The starting design is a helical minibinder of 90 residues, set against peptide methionine sulfoxide reductase MsrA from Eubacteriales, an enzyme that repairs oxidized methionine.

Target sequence: METIYFAGGCFWGMEHLYRQLPGVAEVTPGYANGDCPEHAHYAAVCTGVTGFRETVQVVYDPAVVPLEHLLFAFFAVIDPETPNRQGMDFGTQYQTGVYWTSPEQEAVVRRMFDIEAAALDCFEVESGPLLSFYPAEEPHQRYLEKHPGGYCHISLSKISALSQCPVPVYDRPAKVILREYLERTQRADR

Starting binder: QTVTEDEIFDLTDKVLEKVKKEIKENPDITIEEVAELLIEYYEELKEKYELDFAVREIFYKLGSHFLYNLFPDDPKKEEAYRFLRSYILR

The two are predicted to dock like this:
Amino acid sequence: METIYFAGGCFWGMEHLYRQLPGVAEVTPGYANGDCPEHAHYAAVCTGVTGFRETVQVVYDPAVVPLEHLLFAFFAVIDPETPNRQGMDFGTQYQTGVYWTSPEQEAVVRRMFDIEAAALDCFEVESGPLLSFYPAEEPHQRYLEKHPGGYCHISLSKISALSQCPVPVYDRPAKVILREYLERTQRADR
Amino acid sequence: QTVTEDEIFDLTDKVLEKVKKEIKENPDITIEEVAELLIEYYEELKEKYELDFAVREIFYKLGSHFLYNLFPDDPKKEEAYRFLRSYILR
Repeated sequence: METIYFAGGCFWGMEHLYRQLPGVAEVTPGYANGDCPEHAHYAAVCTGVTGFRETVQVVYDPAVVPLEHLLFAFFAVIDPETPNRQGMDFGTQYQTGVYWTSPEQEAVVRRMFDIEAAALDCFEVESGPLLSFYPAEEPHQRYLEKHPGGYCHISLSKISALSQCPVPVYDRPAKVILREYLERTQRADR
Repeated sequence: QTVTEDEIFDLTDKVLEKVKKEIKENPDITIEEVAELLIEYYEELKEKYELDFAVREIFYKLGSHFLYNLFPDDPKKEEAYRFLRSYILR
């Protein structure tokens, strides 16, 4: 089992996404890489001045799901061009990022970031080591299981598609790969 | 009376049900008008409760999601989200 951290906007939707992926064992919403432990709670983080990102801790089996697939899912759902925002969620806590726990993970993340950034004029996704992580309060844990019609910043149909998509050859932007998969799946009706 | 993060989910659901009833009576209602209804009911909550920044953020997120579901392609959606947010999180 390995652990990596994804900041992709509201952690309610990000938790739901990663829980649907085969090979992911645990997902924990929380606050990553902020100023101090005393500020690692929702009220302080929502001020936007703590440096904490809404983040999901993802525990996965690399023999079942490679890190490249977790990064594929991430880039399929986030807007990589907006700082401090995802969709209708505004604030520094919604800054996108990927935070690694090993040099091996760093190498993979840097390769995938190079692929994604090359296709864009503006690339605002941060990356670095995980420095700190604090689980969020209980109302934020398993939010979409507790509230199935609740807020999710990611299309539920996109999450479903990503849970079924085979592990791709990740040699071009994730949204291009996903679009091609969906077009083939629609044509495979024949 | 300070509202908890758990309590604000229930209070916001009650607001959204009231707004849904008003929408049924006005099928031509605009995104701006629904945002104004959300603000009117938000002011009613503020009269009864103390709402700290965290619970106001939750109210905004649930309210903006409600707007998105009703008007997903409205050309004024960005303006409506920013208006609602700036009012609630002042």

All structures and binding outcomes here are computed, and none has been checked by experiment.

Binder helix 3 runs across the site, from target Y42, C46 and T47 to target M88 and Y151. Helix 1 lies against target W12, P139, H140 and Y143, while helix 4 meets the target loop carrying R85, M88 and F90. Each mutant is compared with its parent, the best design up to that point, and mutations are always in the binder.

The first mutant, S64->W, enlarges a helix 3 serine that rests against target M88. When it is applied, predicted binding should persist about unchanged. The tryptophan lies on target Y151 instead, while binder E5 and D6 lose contacts. There seems to be room for a large ring but no net benefit, and the serine stays.

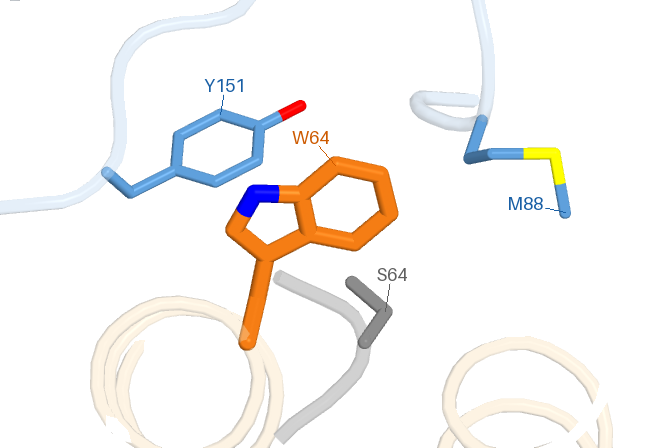
S64->W beside target M88 and Y151, with the old side chain gray, the new one orange and target residues blue. Throughout, dashed lines are the polar contacts of just the one model drawn; the description keeps to bonds found in a majority of the models.

F9->H + E57->L + E78->F alters three helices. F9 touches target W12 and Y143, E57 lies on target Y42 and C46 and hydrogen-bonds to Y94, and E78 forms a salt bridge with target R85. The combination is a large loss for predicted binding, and the mutant cannot be placed reliably. Leucine and phenylalanine cannot replace the glutamates' polar bonds, and histidine is less hydrophobic than phenylalanine, so any of the three may contribute.

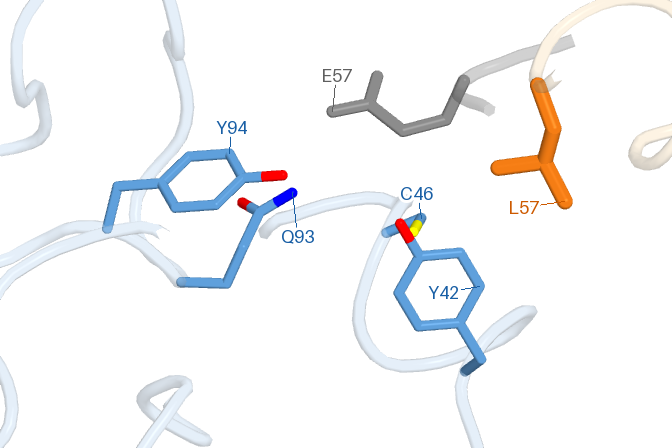
E57->L overlaid on the parent's pose, with target Y42, C46, Q93 and Y94.

In Y60->F + H65->G, the tyrosine being replaced hydrogen-bonds to the backbone of target M88, and the histidine leans on target Y151. The prediction classes this mutant as affinity-reducing, and no dependable pose emerges. Loss of the tyrosine hydroxyl is a plausible cause, although its effect cannot be separated from that of the glycine.

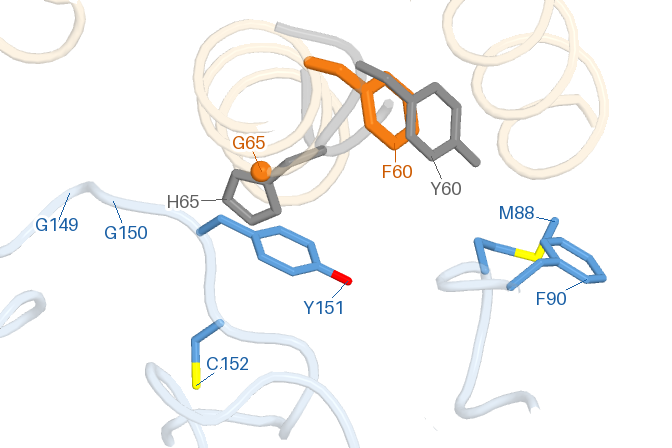
Y60->F and H65->G near target M88, F90 and Y151.

E5->R reverses a charge on helix 1, where the glutamate touches target Y42, hydrogen-bonds to target H140 and sits near the like charge of target E137. Engineered into the parent, the mutation is predicted to loosen binding greatly. The binder's position becomes uncertain, leaving no contacts to explain the result. Arginine might seem a natural partner for target E137, but it may fit poorly between the neighboring rings.

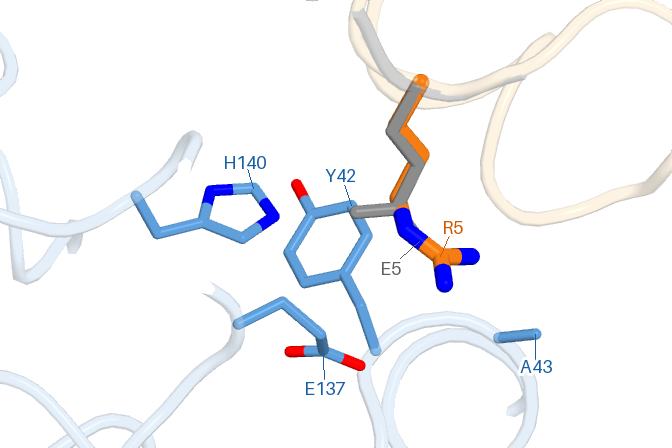
E5->R overlaid on the parent's pose, with target Y42, A43, E137 and H140.

K61->G + R82->Q removes two positive charges. K61 lies against target W12 and Y151, pairs with D89 and hydrogen-bonds to Y94; R82 rests on target F90, close to target R85. On this prediction, the pair would make binding much weaker, with no well-defined complex. The lysine is the likelier loss, since its hydrocarbon stem suits the aromatic rings and its charged tip the polar groups, but neither mutation is tested alone.

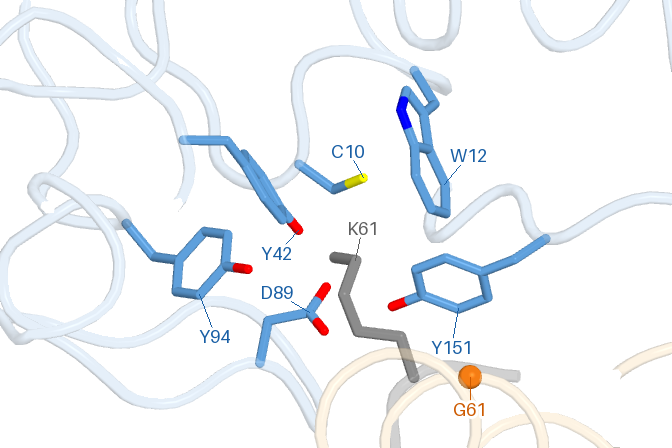
K61->G overlaid on the parent's pose, with target W12, D89, Y94 and Y151.

L16->R + H65->G changes a helix 1 leucine that has no lasting target contact, along with the histidine on target Y151. When both are applied, modelled binding should strengthen greatly, and this mutant becomes the parent. R16 hydrogen-bonds to the backbone of target P148 and G149, while G65 only grazes target Y151. Binder D13 gains a hydrogen bond to target H147, and F9 adds contacts with target P139 and H140. Arginine may secure the loop by its carbonyls, or removing the histidine may let helix 1 settle closer. Evidently glycine at 65 is not harmful in every setting.

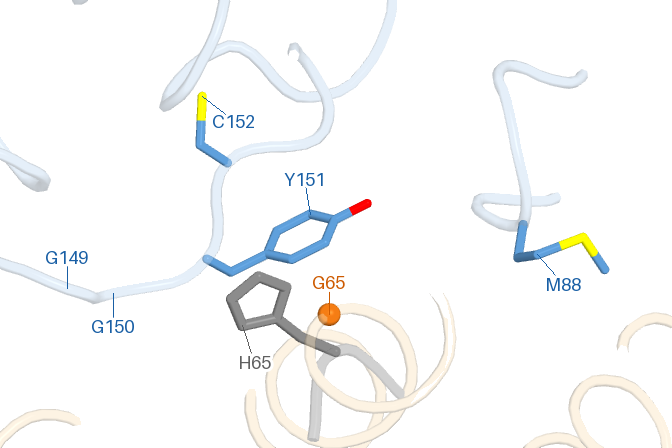
H65->G with target M88 and the loop from G149 to C152.

D6->E + F53->L lengthens an acid that touches target P139 and replaces a ring on target C46. The pair is a gain for predicted binding and is carried forward. E6 keeps the proline contact, and L53 reaches both C46 and T47 of the target. A branched aliphatic side chain may fit these small residues better than a flat ring, though the glutamate could share the credit.

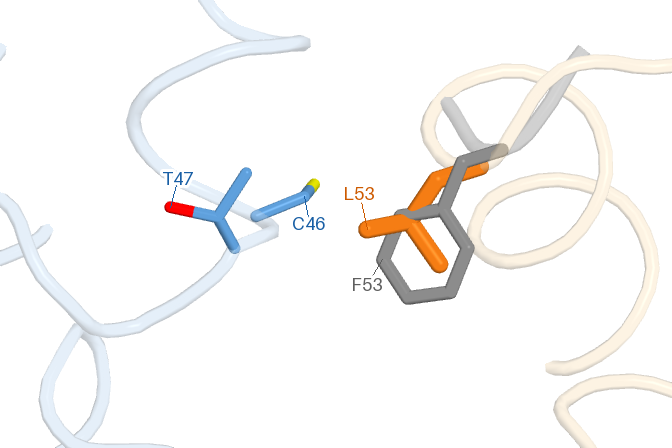
F53->L beside target C46 and T47.

The next mutant is S64->A + E78->R. In this parent S64 just brushes target Y151, while E78 pairs with target R85 and touches M88. Its computed classification is strongly affinity-reducing. A64 sits against target Y151, but R78 now places a positive charge beside target R85, and several helix 1 contacts shift. Turning attraction into repulsion is the most plausible cause, although the alanine may also matter.

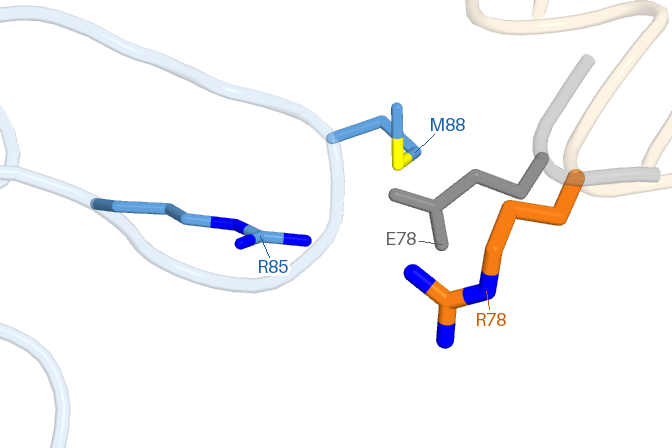
E78->R with target R85 and M88.

R16->L + Y68->D replaces the arginine lying on target G149 and a tyrosine that skims target C152, I154 and S155. Built into the parent, these mutations roughly preserve predicted binding and are not kept. Neither new residue holds a target contact. Binder D13 loses its hydrogen bond to target H147, while E5 regains one to target H140. The arginine thus appears dispensable here, unless the aspartate offsets its loss.

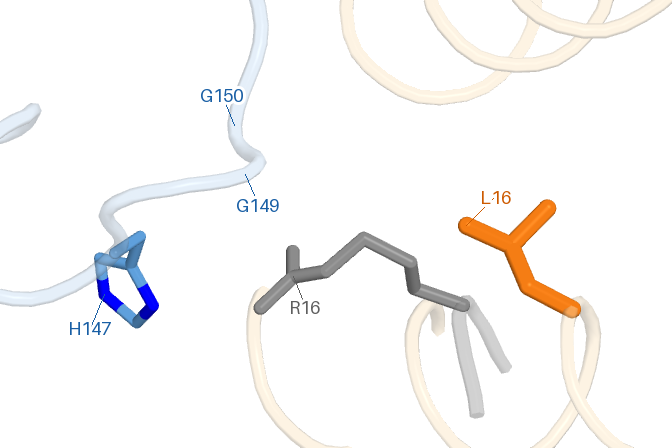
R16->L near target H147, G149 and G150.

R16->K replaces the same arginine on target G149 while conserving its charge. By this prediction, binding would be weaker. Lysine finds no stable partner, and binder D13 again parts from target H147. Positive charge alone seems insufficient at this loop, but the contacts do not explain why lysine fares worse than the mutant containing leucine.

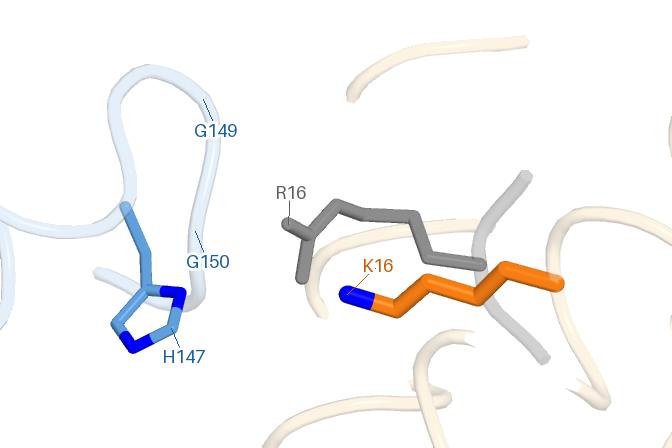
R16->K near target H147, G149 and G150.

L53->F + A54->P alters neighbors in helix 3, the leucine on target C46 and T47 and the alanine on target Y42 and A43. With both applied, binding is expected to weaken sharply, and no trustworthy pose is found. Phenylalanine was accommodated at 53 in earlier designs, so suspicion falls mainly on proline, which lacks a backbone amide hydrogen and may distort the helix where it meets the target.

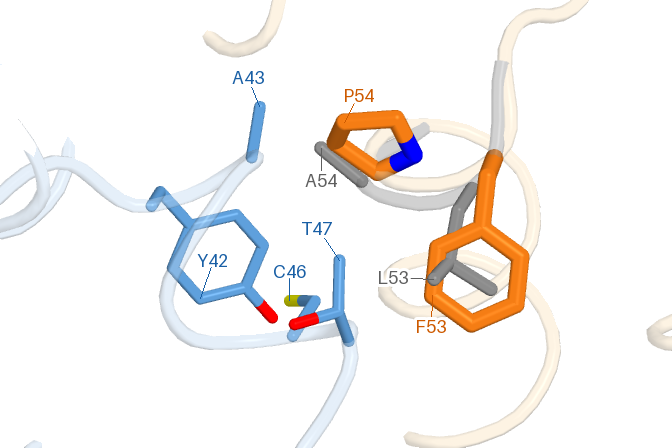
L53->F and A54->P with target Y42, A43, C46 and T47.

E5->Q + E78->A neutralizes two acids, one beside target Y42 and E137, the other on target M88 and paired with target R85. This is a large loss for predicted binding, and the arrangement of the complex is unresolved. The result fits a need for the salt bridge at 78, although position 5 has already proved sensitive by itself.

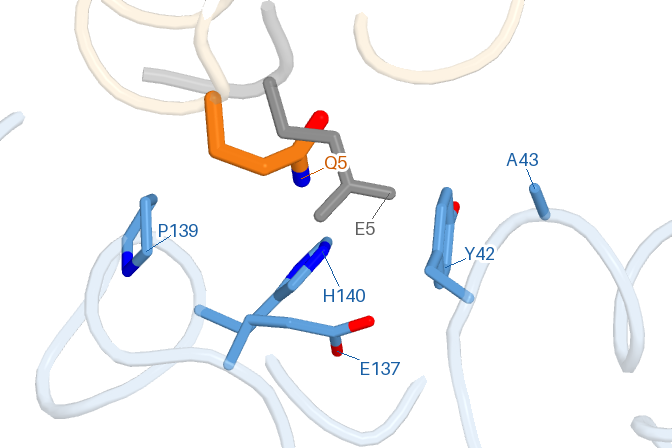
E5->Q overlaid on the parent's pose, with target Y42, E137, P139 and H140.

S64->G removes a side chain that makes only glancing contact with target Y151. The mutant is classed, by prediction, as strongly affinity-reducing. G64 has no persistent contact, and binder K61 no longer rests against target Y94, changes that seem too small for the effect. Since tryptophan was tolerated in an earlier parent, the cause may lie in the backbone: consecutive glycines at 64 and 65 could destabilize helix 3.

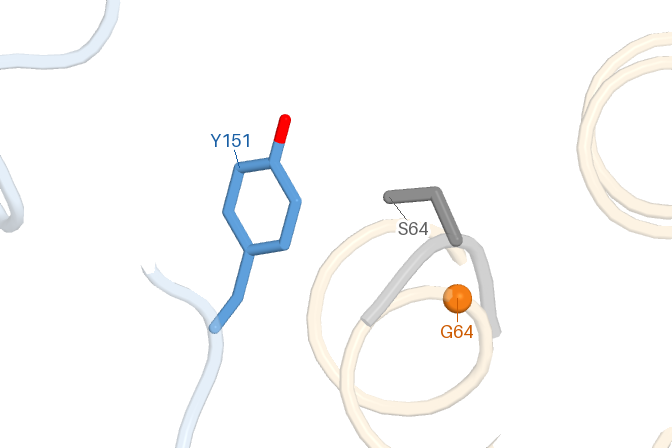
S64->G beside target Y151.

F9->M changes the helix 1 residue nestled among target W12, P139, H140, Y143 and H147. Introduced into the parent, it tightens predicted binding and is retained. Methionine touches the same residues, while binder E5 recovers its hydrogen bond to target H140 and K61 switches its salt bridge from target E54 back to D89. A flexible thioether probably adapts to this ring-lined hollow better than a rigid phenyl group does.

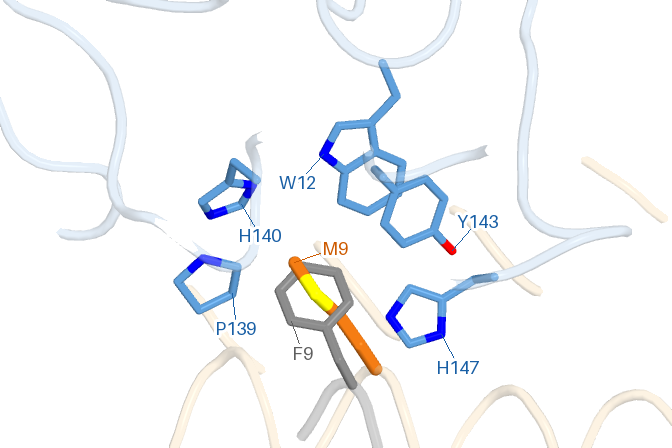
F9->M among target W12, P139, H140, Y143 and H147.

In E5->L + D10->N + Y81->I, the outgoing glutamate touches target Y42 and bonds to H140 near E137, the aspartate grazes target H147, and the tyrosine rests on target M88. On this prediction, the three would make binding stronger, and all pass into the parent. L5 lies against target Y42, E137 and P139, while N10 and I81 keep their predecessors' contacts. Leucine may more than repay the lost hydrogen bond by adding nonpolar contact and relieving repulsion, but its contribution is not isolated.

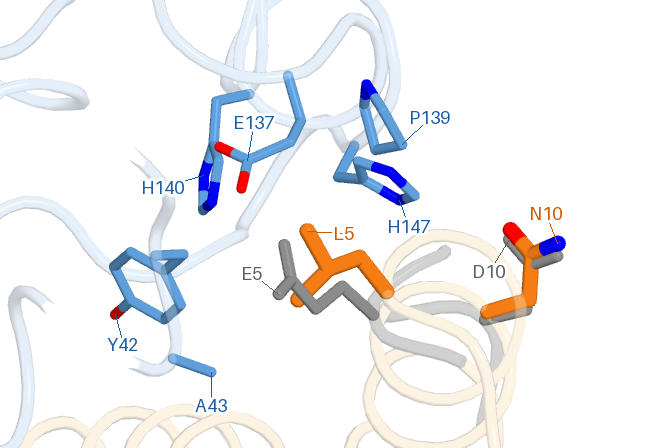
E5->L and D10->N with target Y42, E137, P139, H140 and H147.

R85->A shortens the binder's own R85, which leans on target F90 from helix 4. When it is applied, computed binding should stay much the same. Alanine no longer reaches the target, suggesting that this contact contributes little. The parent keeps its arginine.

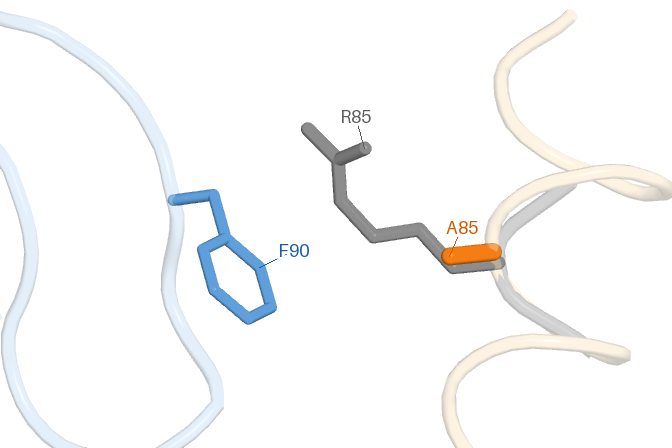
Binder R85->A beside target F90.

Y60->W + R82->G replaces the tyrosine bonded to the backbone of target M88 and the arginine on target F90, near target R85. The pair is a loss for predicted binding. W60 preserves the backbone hydrogen bond, but G82 makes no lasting contact, and binder E78 slips off target M88. Lost packing and a more flexible helix 4 may outweigh the relief of charge repulsion, though the bulkier indole could also be responsible.

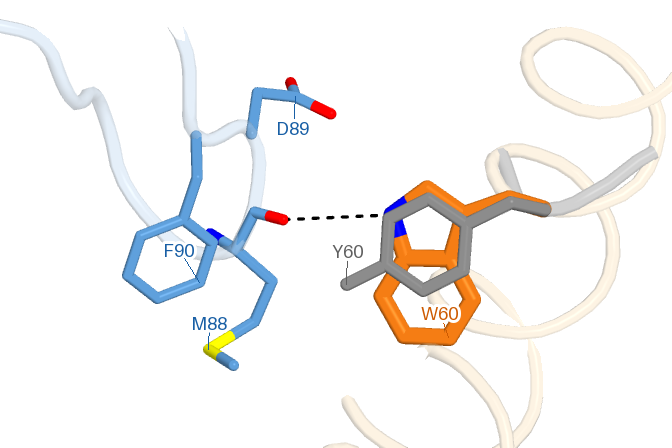
Y60->W with target M88, D89 and F90.

The best design overall carries E5->L + D6->E + F9->M + D10->N + L16->R + F53->L + H65->G + Y81->I. Its interface is modelled with confidence, and its predicted binding is far better than that of the starting design.

Final binder: QTVTLEEIMNLTDKVREKVKKEIKENPDITIEEVAELLIEYYEELKEKYELDLAVREIFYKLGSGFLYNLFPDDPKKEEAIRFLRSYILR

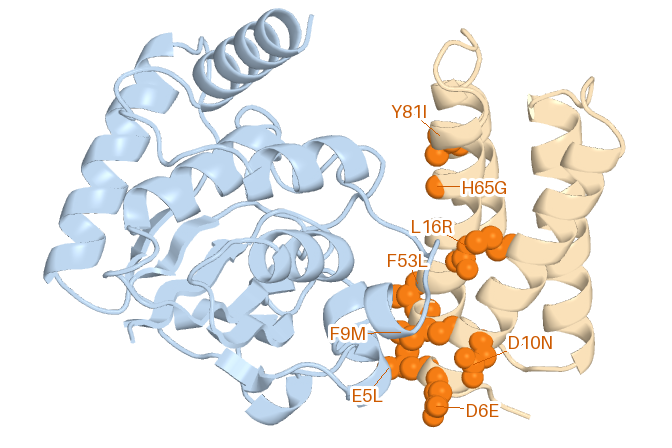
The whole final complex, with the target pale blue, the binder pale orange and side chains that differ from the start shown as orange spheres.

Against this target, the predictions favor aliphatic side chains arranged around a few well-placed polar bonds. On helix 1, methionine at 9 has the clearest support, in the hollow by target W12 and Y143. Leucine at 5 and arginine at 16 belong to favorable combinations, the latter with glycine at 65 and a hydrogen bond from binder D13 to target H147. On helix 3, the favored pattern is leucine at 53, a small residue at 54, glutamate at 57 for target Y94, a hydrogen-bond donor at 60 for the backbone of target M88, and lysine at 61 for target W12 and D89. Helix 4 appears to need an acid at 78 opposite target R85 and a side chain at 82 that reaches target F90, whereas binder position 85 tolerates alanine. Most of these preferences are inferred from combined mutations. The predictions argue directly against arginine at 5, lysine at 16 and glycine at 64 beside the one at 65, and less directly against proline at 54 or giving up the charges at 61 and 78.